# Tuning a minibinder against DNA polymerase III subunit psi

The target was the psi subunit of DNA polymerase III from Gammaproteobacteria, a component of the bacterial clamp loader. The site was a mostly helical surface where hydrophobic side chains lay among charged ones, many of them basic.

Target sequence: MQSRNEYLEALGIPDFLYSKIELVPETSAPLSFMVIELSSKDSFCETGKTRDLLVKMLASIELNLNNIHLASVELSSLDSFIKENPAQVVLVMDSTFKSDKPSLFSTYHPRDVIKDSSLKRDTWEILKRVKQCLK

Starting minibinder, 69 residues: SSPAARRLKRALKSGMSDEELLDALYEIHYDLVEEEEEASGAAKKRIKRTIKIVRIIKRILKIRIAASQ

Here is the predicted structure of the unmutated complex.
């Protein structure tokens, strides 16, 4: 008879971990983090596959939308937008953007990662650096 | 079948410190997200359950690390 315990045993995870987790609420201090796209094509500011992937990628570094500002901003307005909305870390997700500032990160947009899985490693390396900055 | 899930199983049995295991779990979590995106059907459901378990283990490790400070 299959059970949750059999699933956990297949993964090598002791049963008692489930009980402890139910007793301890998840908490973390909010961190100021802004994620910007430069195009509304397959926008992560709208519901859809692109947003779903972004949320999951950010969850892997323990960031959730409650602590993150998502924005679509045209390149011509980017500098003024960042100045008016200061954040500890800014990530621009656009393949054509190259940051020339140390506090501004750039990587591929999730729509590009969906189409070309080879970009996932480069994207992960940037996300690791973002996480280190937010410590 | 899931490479990241096999890596998770090995990491849990490896005798790593809590801090080392937590670091490994961040990368495993990201790899599971990738695998979920490419999967369908029952495989996708299994990956989603594995991700939930990884989130759970991360929370427990962070609590144990903080308690040892």
């Amino acid at each position: 008879m299959q059970s949750r315990n059999e699933y956990l045993e297949a993964l090598g995870i002791p049963d008692f971990l489930y009980s402890k987790i139910e007793l301890v609420p998840e908490t973390s201090a909010p961190l100021s983090f802004m994620v910007i796209e430069l195009s509304s094509k397959d926008s992560f500011c709208e519901t859809g596959k692109t947003r779903d992937l972004l949320v999951k990628m950010l969850a892997s570094i323990e960031l959730n939308l409650n602590n993150i500002h998502l924005a679509s901003v045209e390149l011509s307005s980017l500098d003024s937008f960042i100045k008016e909305n200061p954040a500890q870390v800014v990530l621009v997700m656009d393949s054509t953007f190259k940051s020339d500032k140390p506090s501004l990160f750039s990587t591929y947009h999730p729509r590009d990662v969906i189409k070309d899985s080879s970009l996932k490693r480069d994207t992960w390396e940037i996300l690791k650096r973002v996480k280190q900055c937010l410590k | 079948s899931s490479p990241a899930a096999r890596r998770l199983k090995r990491a849990l049995k490896s005798g790593m410190s809590d801090e080392e295991l937590l670091d490994a779990l961040y990368e495993i979590h990201y790899d599971l997200v990738e695998e979920e995106e490419e999967a369908s059907g029952a495989a996708k459901k299994r990956i989603k359950r594995t991700i939930k378990i990884v989130r759970i283990i991360k929370r427990i490790l962070k609590i144990r690390i903080a308690a040892s400070q």

All structures and changes in binding described here came from computation, not experiment.

Initially, binder helix 2 lay against target residues including K56, M57, K120 and W124, while helix 3 reached the target's loop residue E62 and its N-terminal region. Each candidate was compared with the parent, meaning the best design at that point.

## 1. Y30F and I63R

Binder Y30, on helix 2, nestled against target M57, S60, K120, W124 and L127 and hydrogen-bonded to the K120 backbone. I63, on helix 3, had no steady partner. Together the replacements were expected to hurt, and the parent stayed. No reliable pose emerged. Losing the tyrosine hydroxyl was a plausible cause, but this pair could not establish that.

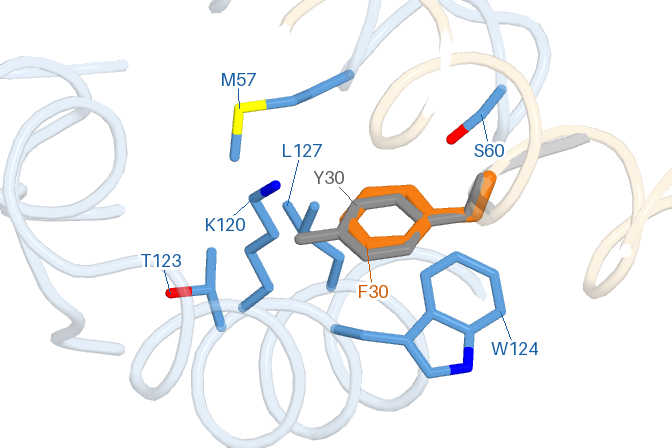
Y30F overlaid on the parent's pose near target M57, K120 and W124, with the old side chain gray, the new one orange and target residues blue. In every panel, a dashed line is a polar contact in that particular model; the text follows the consensus of the predictions, so the two can differ.

## 2. E36W

On binder helix 2, E36 leaned against target K56 and formed a salt bridge with it. Tryptophan here was expected to hurt and was dropped. The candidate could not be placed with confidence, but trading a complementary charge for a bulky neutral ring probably cost it.

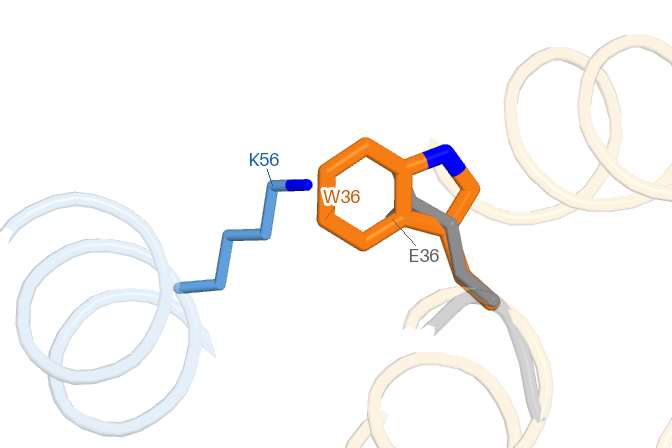
E36W superimposed on the parent's pose beside target K56.

## 3. E37Y

The next binder residue, E37, only grazed target L53. This replacement was expected to help, and the candidate became the parent. Y37 rested against target I114, while binder V33 gained target M57 and binder Y30 lost target S60. The ring apparently reached a hydrophobic surface that glutamate had left unused.

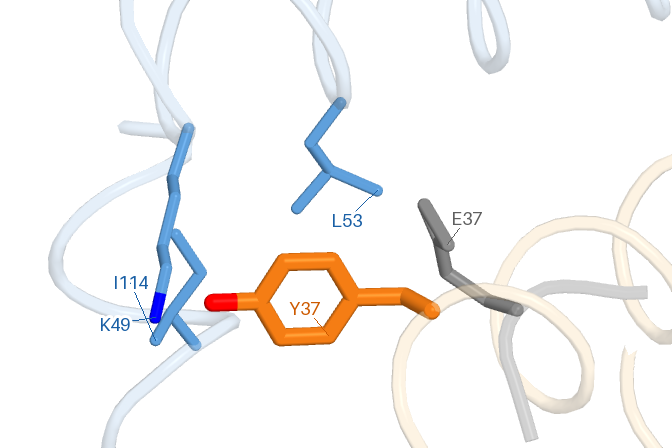
E37Y with target K49, L53 and I114.

## 4. E27K

In the new parent, E27 on binder helix 2 paired with target R121 and lay against W124. Reversing its charge was expected to hurt, so glutamate stayed. K27 still touched target W124 but lost the salt bridge, and binder D31 switched from target R121 to K120. Leaving R121 without those acidic partners was the likely penalty.

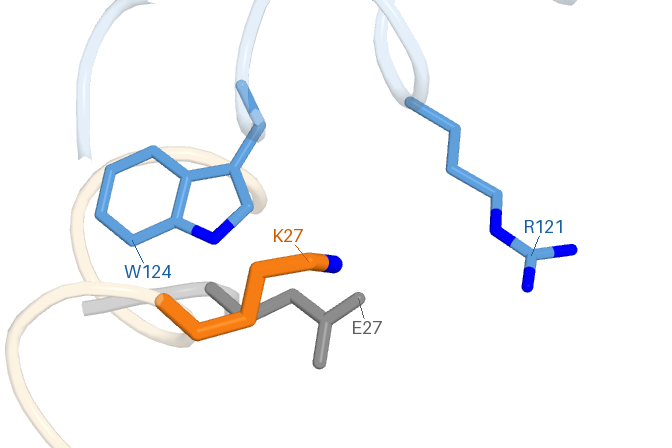
E27K beside target R121 and W124.

## 5. E27F and H29L

Both replacements fell on binder helix 2, where E27 engaged target R121 and W124, and H29 touched target S60. The combination was expected to hurt badly and was discarded. There was no dependable pose to inspect. Phenylalanine could not have kept the salt bridge, though losing the histidine may also have mattered.

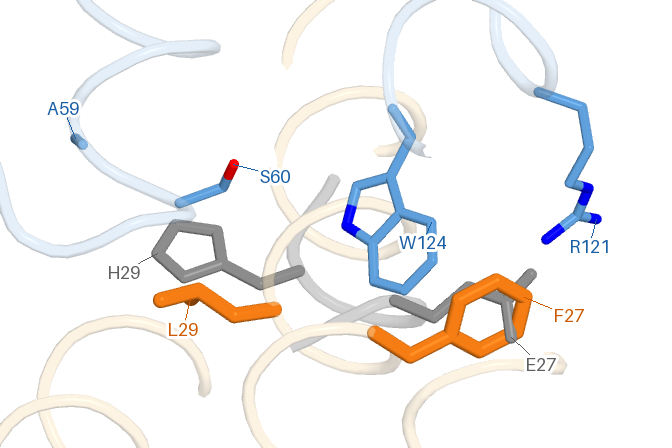
E27F and H29L with target A59, S60, R121 and W124.

## 6. V33D

V33, on binder helix 2, sat against target K56 and M57. Aspartate was expected to hurt severely, leaving the parent unchanged. The binding geometry was uncertain. Although a nearby lysine might seem to invite an acid, pressing a carboxylate against methionine would probably strip away its water with little compensation.

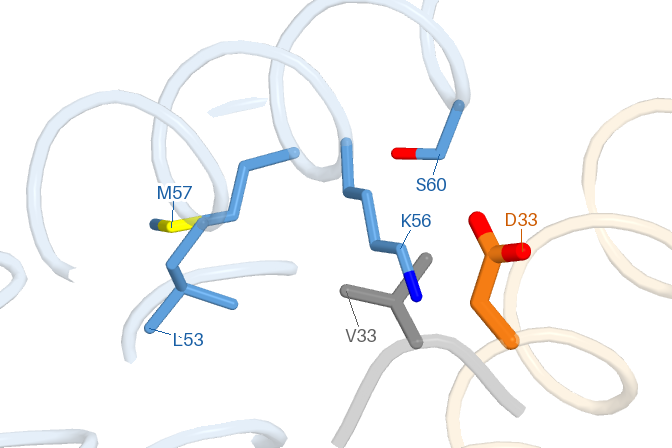
V33D among target L53, K56, M57 and S60.

## 7. Y30F

Binder Y30 still contacted target M57, K120, W124 and L127 and hydrogen-bonded to the K120 backbone. Made alone, the replacement was expected to hurt, and tyrosine was retained. No trustworthy pose resulted. Since phenylalanine differs only by the missing hydroxyl, the result suggested that the backbone hydrogen bond helped seat the ring.

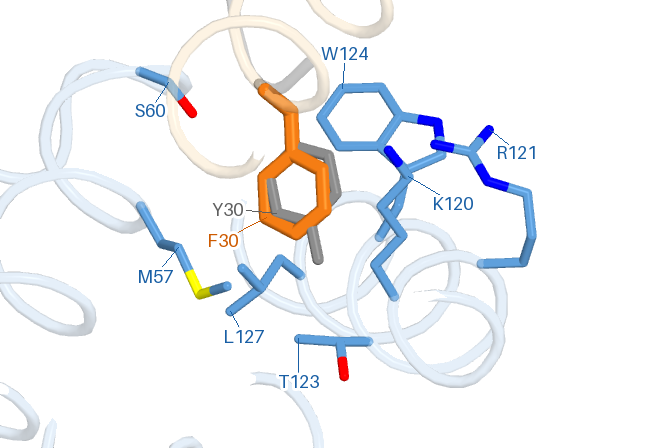
Y30F surrounded by target M57, K120, W124 and L127.

## 8. E38T

E38, on binder helix 2, merely brushed target S117. Threonine was expected to make little difference and was not adopted. T38 had no steady contact. Binder Y37 gained target K49 and L53, while binder E36 lost its packing against target K56 and binder K58 its salt bridge to target E62. These shifts may have cancelled out.

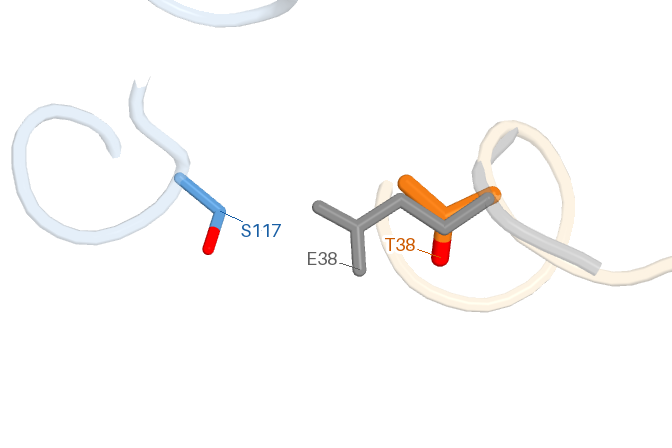
E38T near target S117.

## 9. D31E and R64Q

Binder D31, on helix 2, formed a salt bridge with target R121, and R64, on helix 3, hydrogen-bonded to the backbone of target L11. Changing both was expected to hurt greatly, so neither was kept. The candidate had no convincing pose. A longer acid might have misaligned the bridge, or glutamine might have fallen short of the backbone.

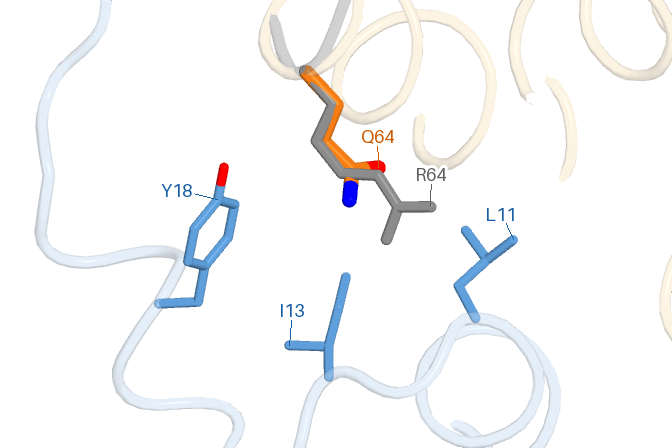
R64Q laid onto the parent's pose near target L11, I13 and Y18.

## 10. Y26R and K62M

Y26, on binder helix 2, touched target I61, E62, W124 and K131, with a hydrogen bond to E62. Binder K62, on helix 3, formed a salt bridge with that same glutamate. The pair was expected to help greatly, making this candidate the parent.

R26 took over the salt bridge and still lay against target E62 and W124, despite the like charge of target K131 nearby. Binder M62 also rested on the glutamate. Elsewhere, binder V33 and E36 lost their packing against target M57 and K56, respectively. Moving the charge pair onto helix 2 may have secured it better, but neither replacement could be credited alone.

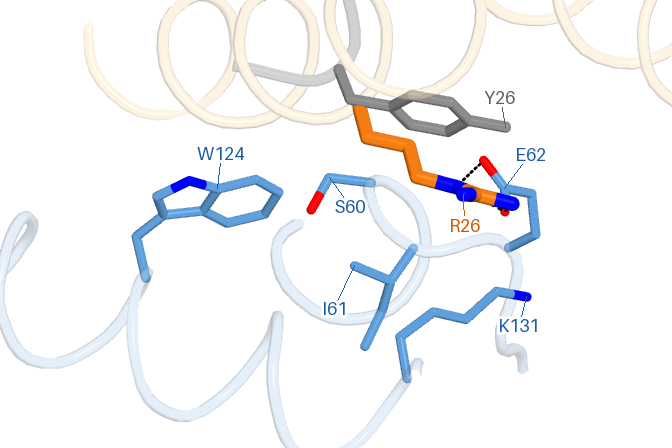
Y26R with target I61, E62, W124 and K131.

## 11. R26Y and Y37M

Binder R26 paired with target E62 and touched W124, while binder Y37 covered target I114. These replacements were expected to hurt substantially, and the parent stood. No pose was reliable. With methionine now at binder position 62, restoring tyrosine removed a positive partner for target E62 without returning the earlier one. Losing the ring at binder position 37 may have contributed too.

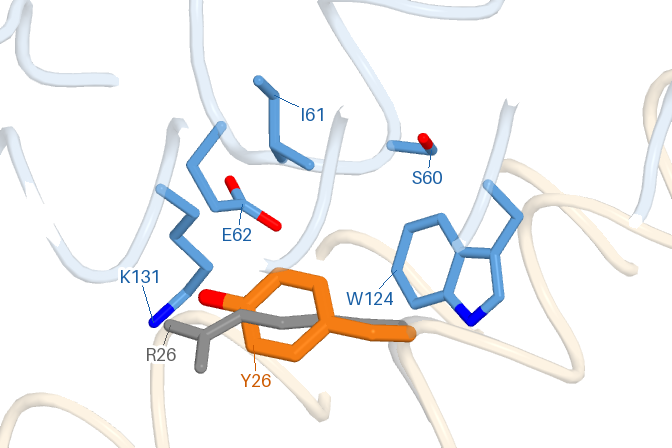
R26Y beside target I61, E62, W124 and K131.

## 12. E34D and R59Y

E34, on binder helix 2, lay against target K120 in a salt bridge, whereas R59, on helix 3, had no consistent contact in this parent. Binding was expected to stay about the same, and neither replacement was carried forward. D34 preserved the bridge and Y59 reached target I21. The shorter acid seemed adequate, and the added contact brought no evident net gain.

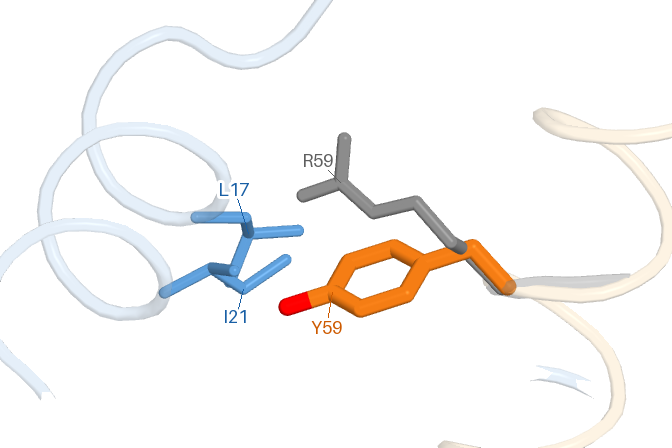
R59Y near target L17 and I21, with the parent laid onto the candidate's pose.

## 13. M16L

M16 sat in a binder loop without any lasting target contact. Leucine was expected neither to help nor to hurt, so methionine remained. L16 found no partner either, as seemed reasonable for a conservative replacement away from the interface.

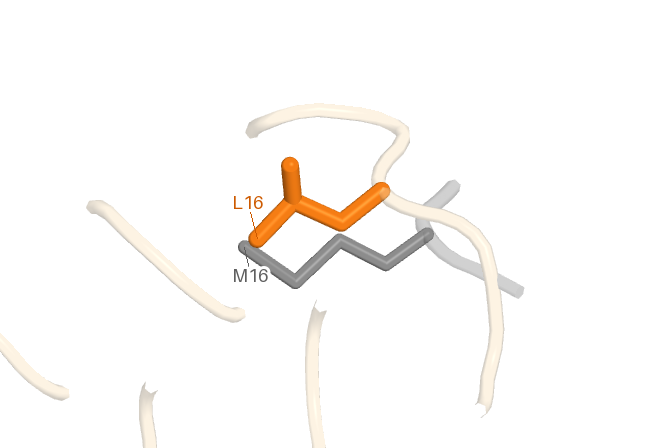
M16L, with no target residue close enough to draw.

## 14. E27K

Binder E27, now next to R26, still paired with target R121 and touched W124. In this background lysine was expected to hurt severely and was rejected. The candidate could not be positioned confidently. Besides removing the salt bridge, it probably crowded too much positive charge against a basic target helix.

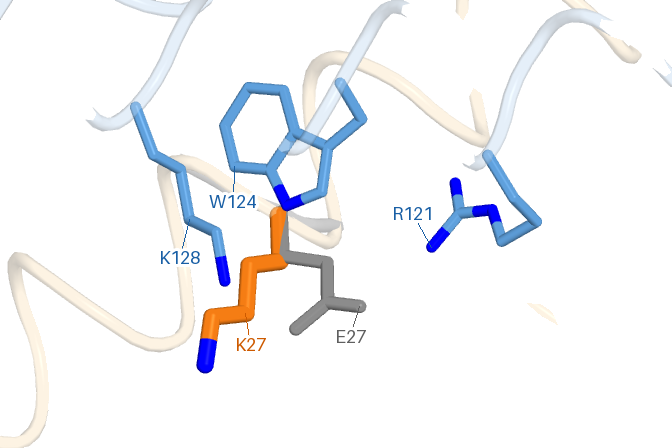
E27K overlaid on the parent's pose near target R121, W124 and K128.

## 15. E27D and I60K

Binder E27 engaged target R121 and W124, and I60, on helix 3, rested against target I21. This candidate was expected to hurt binding and was set aside. D27 touched and hydrogen-bonded to target W124, but paired with target K128 instead of R121. Binder K60 only skimmed target L17. The redirected bridge, the lost hydrophobic contact or both could have been responsible.

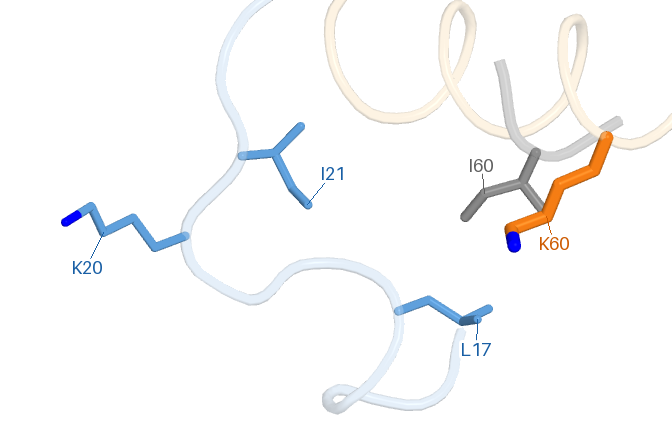
I60K with target L17, K20 and I21.

## 16. E34F and R55M

Binder E34 held its salt bridge to target K120, while R55, on helix 3, had no stable partner in this parent. The replacements were expected to help, and both were kept. The pose shifted, with F34 settling among target L53, M57, V113 and K120. Binder Y37 gained target K49, binder I60 lost target I21, and M55 made no steady contact.

Covering a hydrophobic patch plausibly outweighed the lost salt bridge, although E34F was never tested alone.

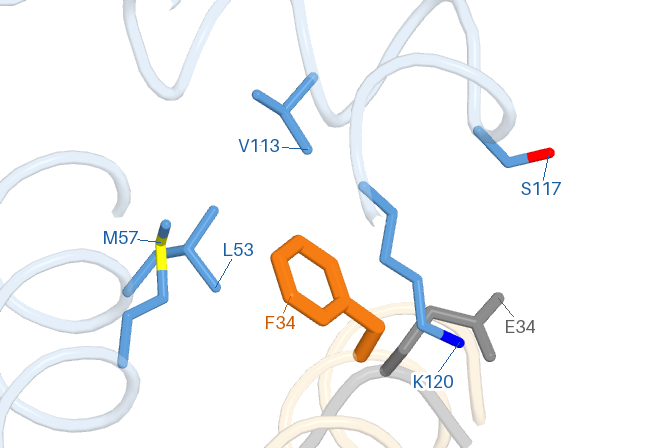
E34F among target L53, M57, V113 and K120.

## The resulting design

Candidate 16 was the best overall, carrying Y26R, E34F, E37Y, R55M and K62M. It had a confidently modelled interface and was predicted to bind far better than the starting design.

Final sequence: SSPAARRLKRALKSGMSDEELLDALREIHYDLVFEEYEASGAAKKRIKRTIKIVMIIKRILMIRIAASQ

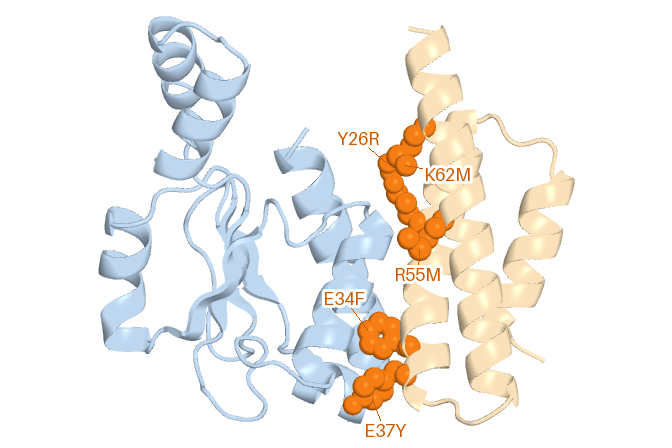
The whole final complex, with the target pale blue, the binder pale orange and side chains that differ from the start as orange spheres.

## What this target wanted from a binder

The predictions favored an interface carried by binder helix 2, with a hydrophobic, largely aromatic center. Y30 supplied both a ring and a hydrogen bond to the target K120 backbone. Binder V33 provided a small nonpolar contact, while F34 and Y37 covered the patch around target L53, M57, V113 and I114.

Around that center, they favored complementary charges: binder E27 and D31 facing target R121 and K120, and binder E36 facing target K56. Target E62 was best served by binder R26, together with K58 and M62 from helix 3. The replacements tried at binder positions 16 and 38 mattered little.

The clearest things to avoid in the binder were a positive charge at 27, loss of the hydroxyl at 30, an acid at 33 and tryptophan at 36. Even length changes in the acids at 27 and 31 deserved caution, though that evidence came only from paired replacements.